Researcher: What surface of the target does the binder cover?

Modeller: A patch of helices and an adjoining strand on a bacterial ABM domain-containing protein. All structures and binding effects here are computational predictions, not experimental measurements.

Researcher: The target sequence is: MYVTELLSWQAKDKVTDQAMVLAVEAMLDDLRSLPGFLFQNLSKDSQDNWVEVYFWRTAEDAHQSNERMANKASLQQLMQLIKPESLKMEVMTPLQDSGFFLKNNISL

The starting nanobody, numbered sequentially rather than by an antibody scheme, is: QLQLVESGGGLVQAGGSMRLSCAASGSIPTPYMGWHRQAPGKQRELVAAIVYAYILYDDSVKGRFTISRDNTKNTVYLQMNSLKVEDTAVYYCARIVQGRENKTYWGQGTQVTVSS

Here is the predicted structure of the unmutated complex.
Amino acid sequence: MYVTELLSWQAKDKVTDQAMVLAVEAMLDDLRSLPGFLFQNLSKDSQDNWVEVYFWRTAEDAHQSNERMANKASLQQLMQLIKPESLKMEVMTPLQDSGFFLKNNISL
Amino acid sequence: QLQLVESGGGLVQAGGSMRLSCAASGSIPTPYMGWHRQAPGKQRELVAAIVYAYILYDDSVKGRFTISRDNTKNTVYLQMNSLKVEDTAVYYCARIVQGRENKTYWGQGTQVTVSS
């Protein structure tokens, strides 16, 4: 079993899409080192909200990632680009999936 | 329902210290806990915030102000050191309840006046 974490935010004024993408990419080495990390991507919705999807092995891994990342330079740089009042986070238990991890020999 | 009560403001000389408190009534989780300020003729601006586990400061207060919380008292603090005349403003605490649309709750504000 795994969990889905959805984050969304708005960028500060004058932040380019490229700057946001690079800042999120700069976190990847730190994220890959965290317990339970499985997957991450970044998108923009039709209303210019940034949306990040994570998969973690457990809800505990997802929740603890916030504390583990809080003092990382990579996250501190990203937070400078974000309107902090716009940040949303939700951890959800999947009720159905297409079996991607199993079909690709990824142990959960 | 969430009510926020600020306390701790007043008059202080430049270089002095002051601690603001914001007690919340209610048990609704609020991942955003922040302090904002509004000087006369200016827009309300963020001073410091706790967002989940992350702590953020405006550049003008870094190293002088410290935000903290006490979960057992449902209270957020702003310790203000090395105060400057430019810090004179009404200080508001803010909490954001996450939902389909985020909802911001504001305190009534507390005046901080820094005299030279």

Would a candidate with Tyr52Glu and Tyr54Pro in CDR2 improve on it?

Modeller: No, a large predicted setback. Binder Tyr52 rests on target Leu87 and Met89, hydrogen-bonding to the latter's backbone, while Tyr54 bonds to target Asn66 and covers Ala70, Leu75 and Met79. The variant has no reliable pose. Charge and proline may both suit this greasy patch poorly.

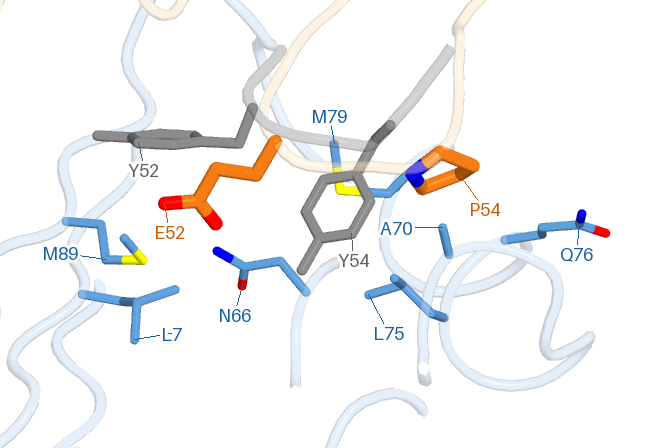
Tyr52Glu and Tyr54Pro laid onto the earlier pose, with old side chains gray, new ones orange and target residues, including Asn66, Met79 and Met89, blue. In every panel, a dashed line is a polar contact in that particular model; the text counts only contacts that most of the models share.

Researcher: How would you classify the effect of Ala53Lys with Gln98Met?

Modeller: Predicted binding is greatly decreased. Binder Ala53 sits against target Asn66 and Glu67, while Gln98 in CDR3 touches target Lys88 and bonds to Met89's backbone. No convincing complex emerges. Lysine may crowd the helix, and methionine lacks glutamine's polar amide.

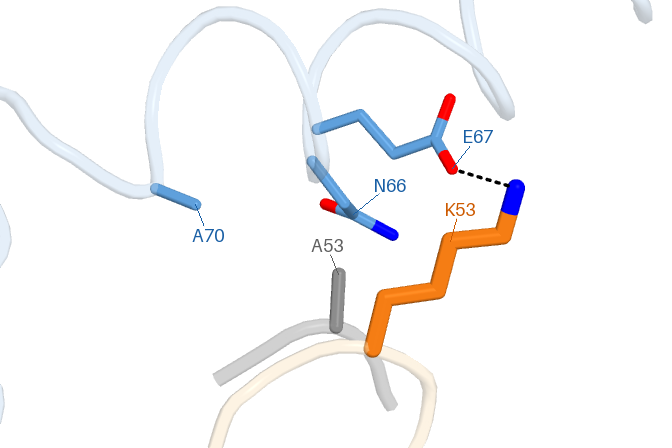
Ala53Lys beside target Asn66, Glu67 and Ala70.

Researcher: Are Val51Met and Leu56Met in CDR2 likely to strengthen binding?

Modeller: No, the prediction is neutral. Binder position 51 moves from target Leu87 to Met79 and Pro84, while 56 keeps Pro84 but loses Met79. Contacts elsewhere come and go, suggesting an even trade.

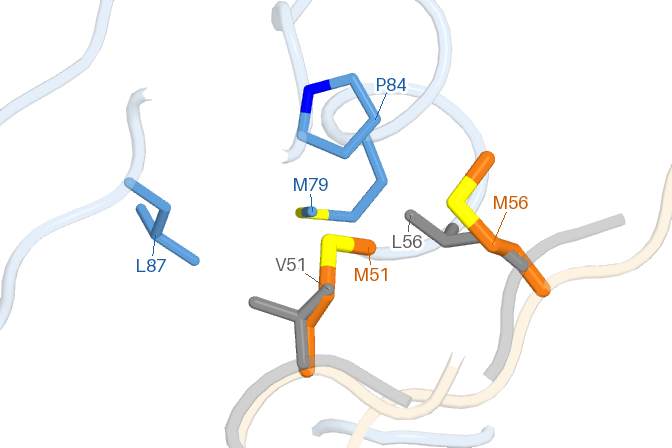
Val51Met and Leu56Met with target Met79, Pro84 and Leu87.

Researcher: Does Ile96Val in CDR3 weaken binding?

Modeller: No, it is predicted to strengthen it, and this candidate becomes the running best. Isoleucine and the smaller valine both lie against target Glu85, so the contacts don't explain the gain.

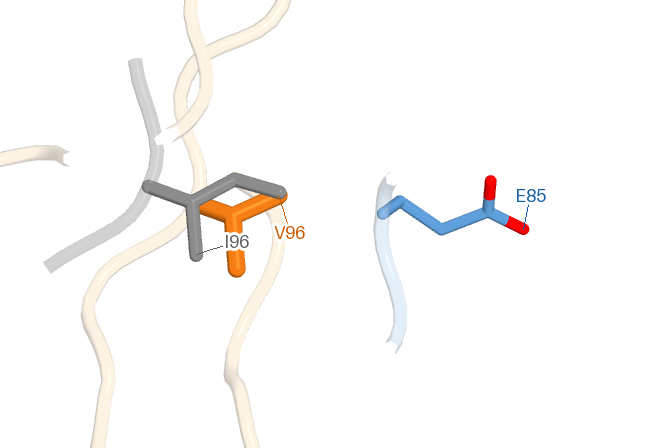
Ile96Val beside target Glu85.

Researcher: With Gly99Trp in CDR3, is binding tightened or loosened?

Modeller: Greatly loosened, by the look of the prediction. Binder Gly99 hydrogen-bonds through its backbone to target Lys88, whereas the variant cannot be placed confidently. The loop may need glycine's flexibility.

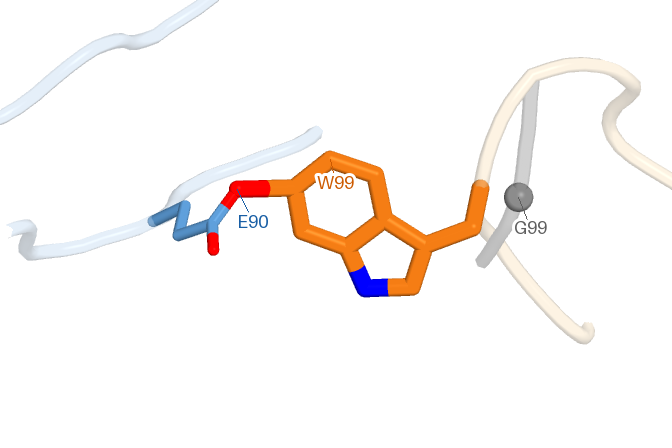
Gly99Trp near target Glu90.

Researcher: Would Leu56Ile improve on the running best?

Modeller: No, it's modelled as a lateral change. Either isomer covers target Met79 and Pro84, although binder Gln98 loses its bond to target Met89, and binder Asn102 its packing against target Lys88.

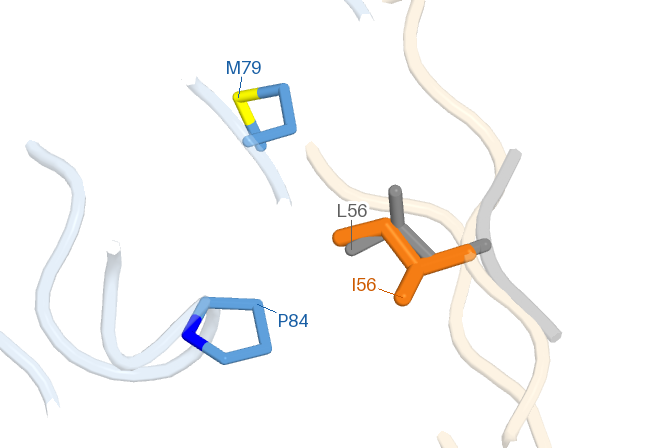
Leu56Ile with target Met79 and Pro84.

Researcher: Do Tyr52Phe and Gly99Asp leave binding increased, decreased or unchanged?

Modeller: Decreased, in the prediction. Lacking the hydroxyl, binder Phe52 still meets target Leu87 and Met89 but makes no hydrogen bond. Binder Asp99 only grazes target Lys88, and the backbone bonds from positions 99 and 100 disappear. Either swap could be responsible.

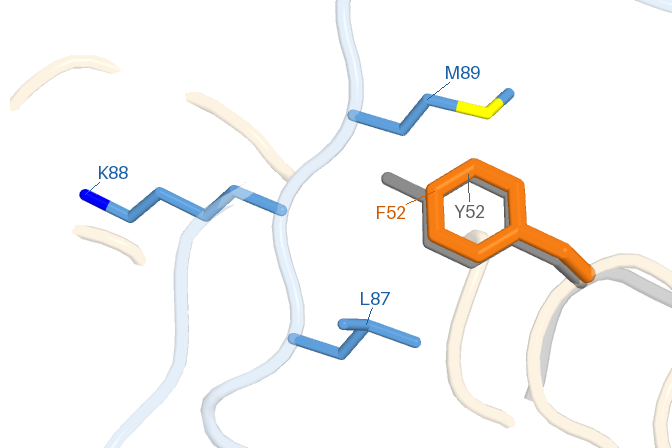
Tyr52Phe with target Leu87, Lys88 and Met89.

Researcher: Is combining Val51Met, Tyr54Phe and Asn102Tyr likely to strengthen binding?

Modeller: No, it is expected to weaken it severely, leaving no dependable pose. In the running best, binder Val51 touches target Leu87, Tyr54 bonds to target Asn66, and Asn102 in CDR3 bonds to target Glu85's backbone. Added bulk or lost hydrogen bonds may be to blame.

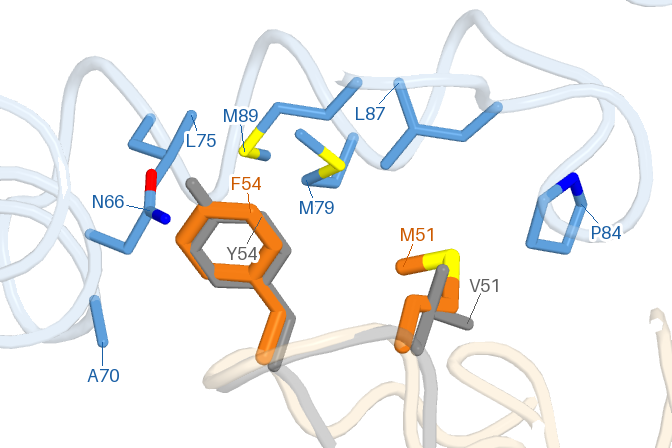
Tyr54Phe and Val51Met among target residues including Asn66, Met79 and Leu87.

Researcher: Does Val96His with Arg100Tyr weaken binding?

Modeller: No, computed binding looks unaffected. Binder His96 still meets target Glu85, but Tyr100 makes no lasting contact where arginine's backbone bonds to target Lys88. Binder Gly99 and Asn102 lose bonds too, so the contacts leave the tie unexplained.

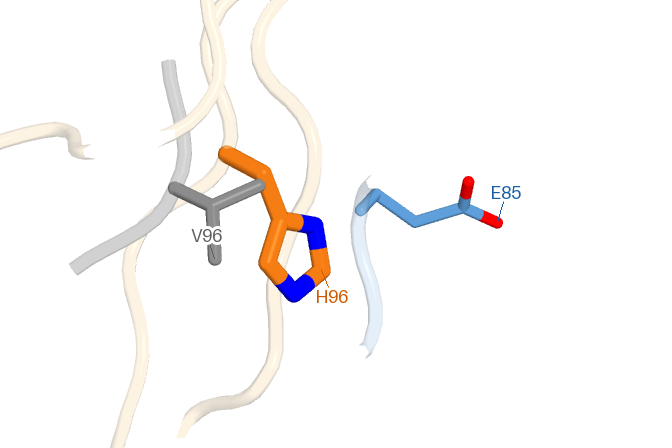
Val96His beside target Glu85.

Researcher: Does Gly99Tyr tighten or loosen binding?

Modeller: It loosens it, going by the model. The backbone bond to target Lys88 goes, and tyrosine finds no stable partner. Again, the loop seems to prefer glycine.

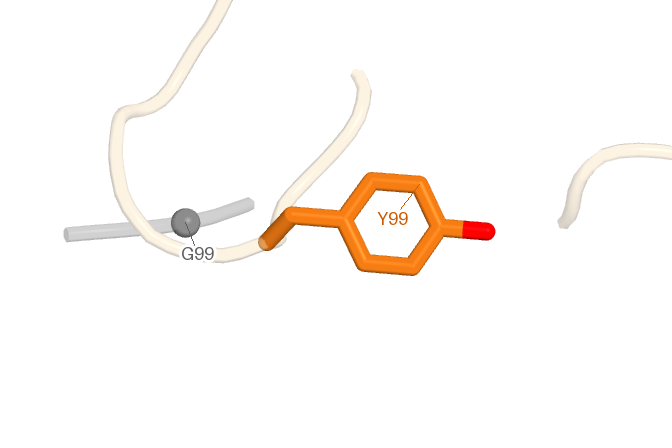
Gly99Tyr, with no target residue close enough to draw.

Researcher: Would taking Val96Leu be an improvement?

Modeller: No, a predicted setback. Leucine keeps the contact with target Glu85, but binder Gly99 loses its bond to target Lys88. Leucine's shape may disturb the loop, though the His96 candidate loses that bond without an overall penalty.

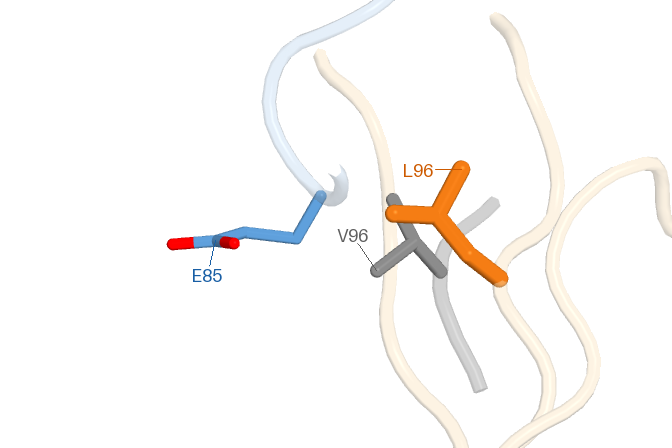
Val96Leu beside target Glu85.

Researcher: How would you classify Tyr52Ile, Tyr54Ile and Asn102His together?

Modeller: Predicted binding is increased, making this the running best. Binder Ile52 keeps target Leu87 and Met89 and adds Asn66, Ile54 covers target Ala70, Leu75 and Met79, and His102 adds target Ser86. The tyrosines' hydrogen bonds go, as do those from binder Gly99 and Arg100. Compact hydrophobic side chains may fit well enough to compensate.

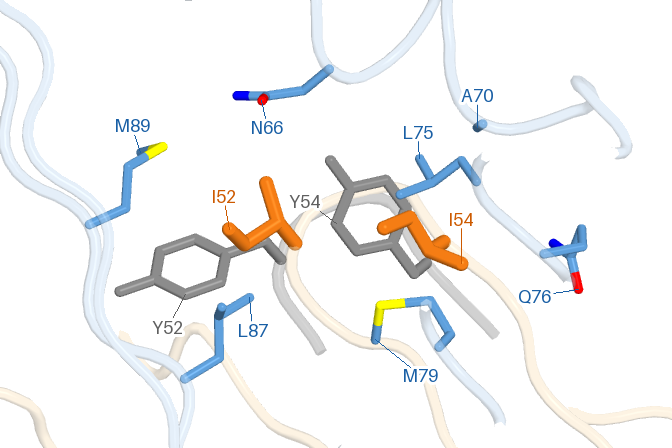
Tyr52Ile and Tyr54Ile among target residues including Asn66, Leu75, Met79 and Met89.

Researcher: Is Tyr32Lys in CDR1 likely to strengthen binding?

Modeller: No, it is predicted to weaken it sharply. Binder Tyr32 lies against target Pro84 and Glu85, and with lysine the pose is uncertain. A flexible, charged chain probably cannot replace the ring's broad face against proline.

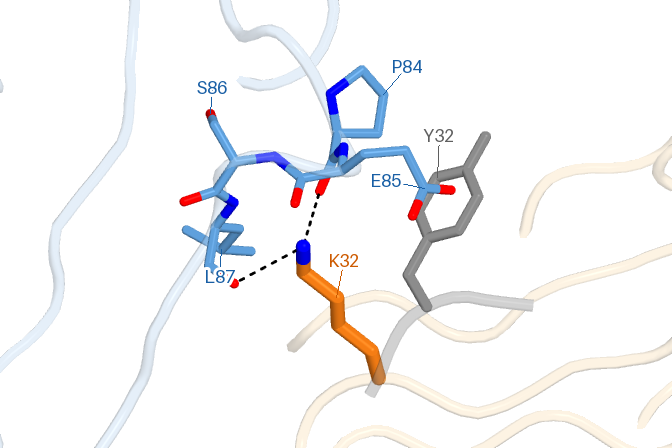
Tyr32Lys with target Pro84, Glu85, Ser86 and Leu87.

Researcher: Does Val96Ile with His102Asn weaken binding?

Modeller: No, modelled binding looks unaffected, so neither is kept. Binder Ile96 still touches target Glu85. Asn102 trades packing on target Ser86 for a bond to Leu87's backbone, and binder Gly99 and Arg100 regain their bonds to target Lys88.

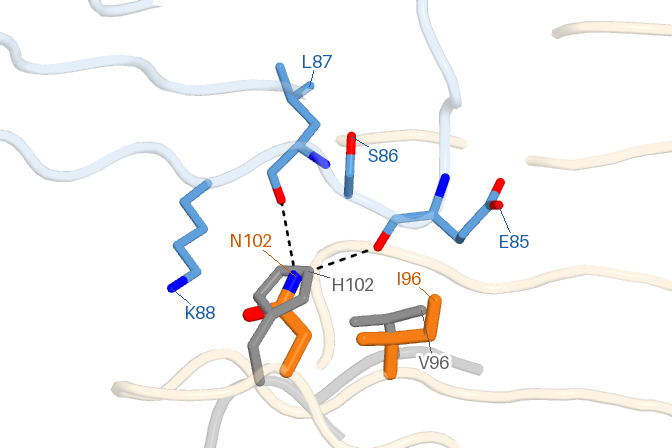
Val96Ile and His102Asn along target Glu85 to Lys88.

Researcher: With His102Asn alone, is binding tightened or loosened?

Modeller: Tightened, according to the prediction, and this becomes the running best. Binder Asn102 bonds to the backbone of target Leu87 as well as Glu85, and the bonds to target Lys88 return, plausibly explaining the gain. The previous candidate differs only by Ile96, which apparently cancels the benefit.

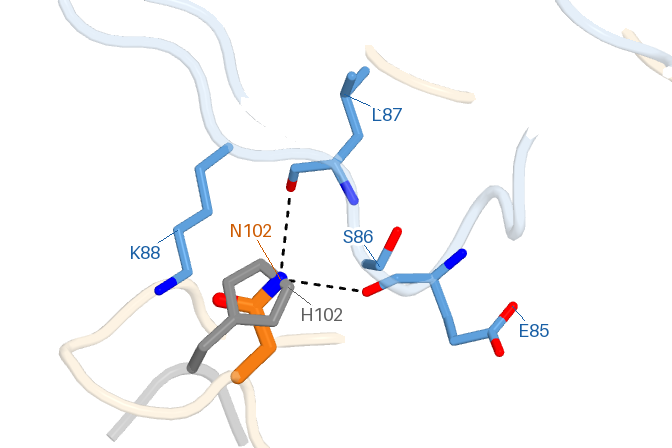
His102Asn along target Glu85 to Lys88.

Researcher: Would Met33Lys with Ile54Val improve on the running best?

Modeller: Yes, a predicted improvement, and both swaps carry forward. Binder position 33 in CDR1 has no persistent target contact either way, and Val54 meets target Leu75 and Met79 just as isoleucine does. The contacts don't reveal which swap helps.

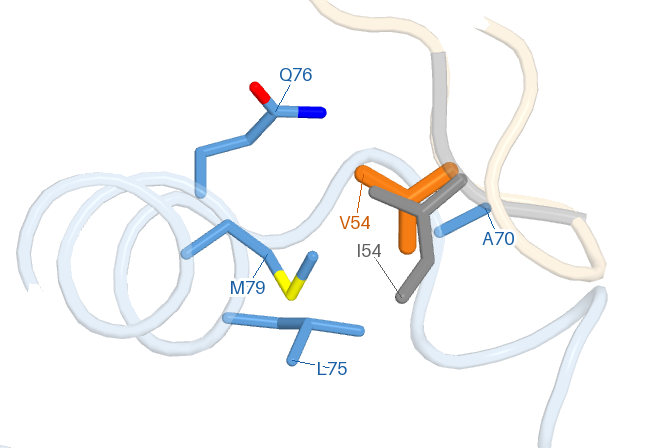
Ile54Val with target Ala70, Leu75, Gln76 and Met79.

Researcher: Is binding increased, decreased or unchanged by Gln98Glu?

Modeller: Decreased, as computed. Glutamate keeps the packing on target Lys88 and the bond to Met89's backbone, so the contacts don't account for it. Partly burying a charge may cost more than the nearby lysine repays.

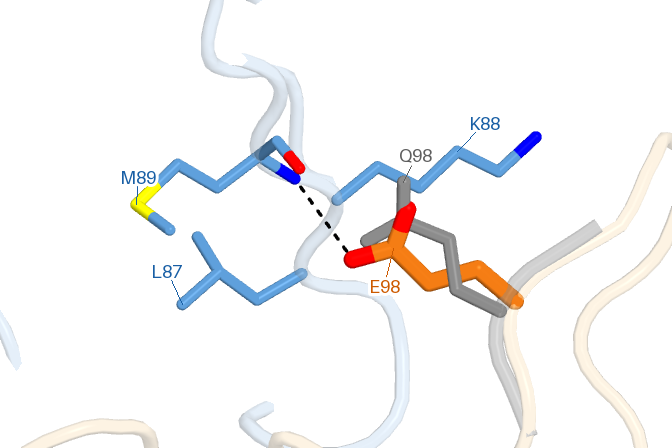
Gln98Glu with target Leu87, Lys88 and Met89.

Researcher: Is Ala53Ile likely to strengthen binding?

Modeller: No, expected binding is far weaker. Isoleucine retains target Asn66 and Glu67, and both it and binder Val54 now reach target Ala70. Extra contact need not mean better fit: the larger side chain may crowd the helix or shield polar groups from water.

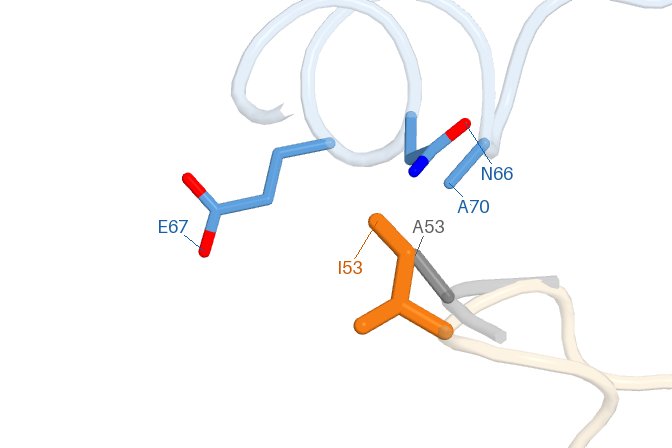
Ala53Ile beside target Asn66, Glu67 and Ala70.

Researcher: Does Ile55Val in CDR2 weaken binding?

Modeller: No, predicted binding looks unaffected, and the running best stands. Either side chain only brushes target Gln76, so trimming it probably matters little.

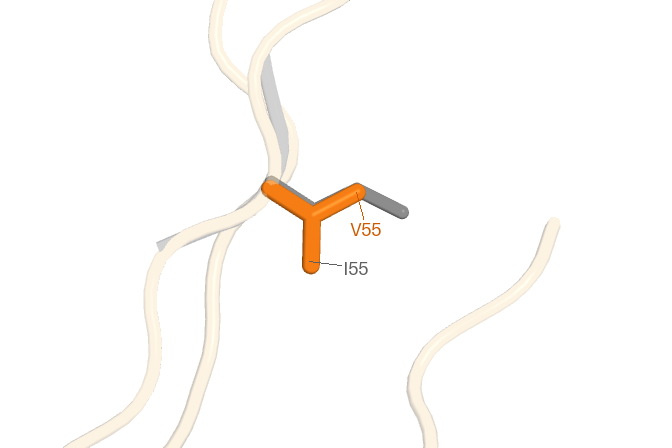
Ile55Val, with no target residue close enough to draw.

Researcher: Which design is best overall?

Modeller: The one carrying Met33Lys, Tyr52Ile, Tyr54Val and Ile96Val relative to the start. It is predicted to bind far better, with a confidently modelled interface. Its sequence is: QLQLVESGGGLVQAGGSMRLSCAASGSIPTPYKGWHRQAPGKQRELVAAIVIAVILYDDSVKGRFTISRDNTKNTVYLQMNSLKVEDTAVYYCARVVQGRENKTYWGQGTQVTVSS

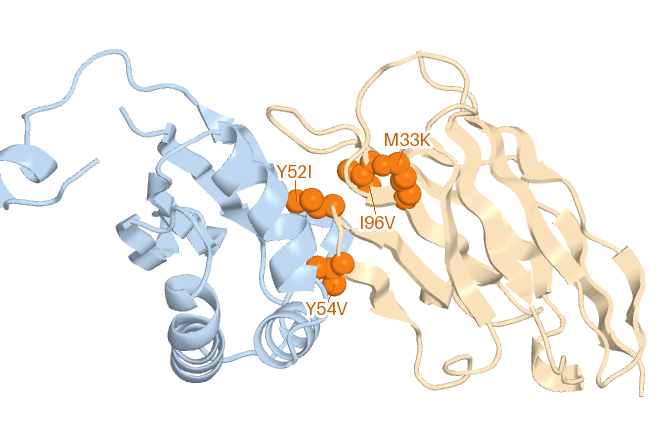
The final complex, with the target pale blue, the binder pale orange and side chains that differ from the start as orange spheres.

Researcher: What does this target want from a binder?

Modeller: The predictions favor aliphatic CDR2 side chains, Val51, Ile52, Val54 and Leu56, over the hydrophobic patch of target Leu75, Met79, Pro84, Leu87 and Met89, although the swaps at 52 and 54 are never assessed singly. They also favor a small binder Ala53 against target Asn66 and Glu67, the binder's Tyr32 ring on target Pro84, and valine over isoleucine or leucine at 96, beside target Glu85.

Along target Glu85 to Met89, they favor hydrogen bonding: neutral amides at binder Gln98 and Asn102 for the target's backbone, and the backbones of binder Gly99 and Arg100 for target Lys88. They argue against bulk at binder position 53, replacing Gly99, lysine at 32, glutamate at 98, and glutamate at 52 paired with proline at 54.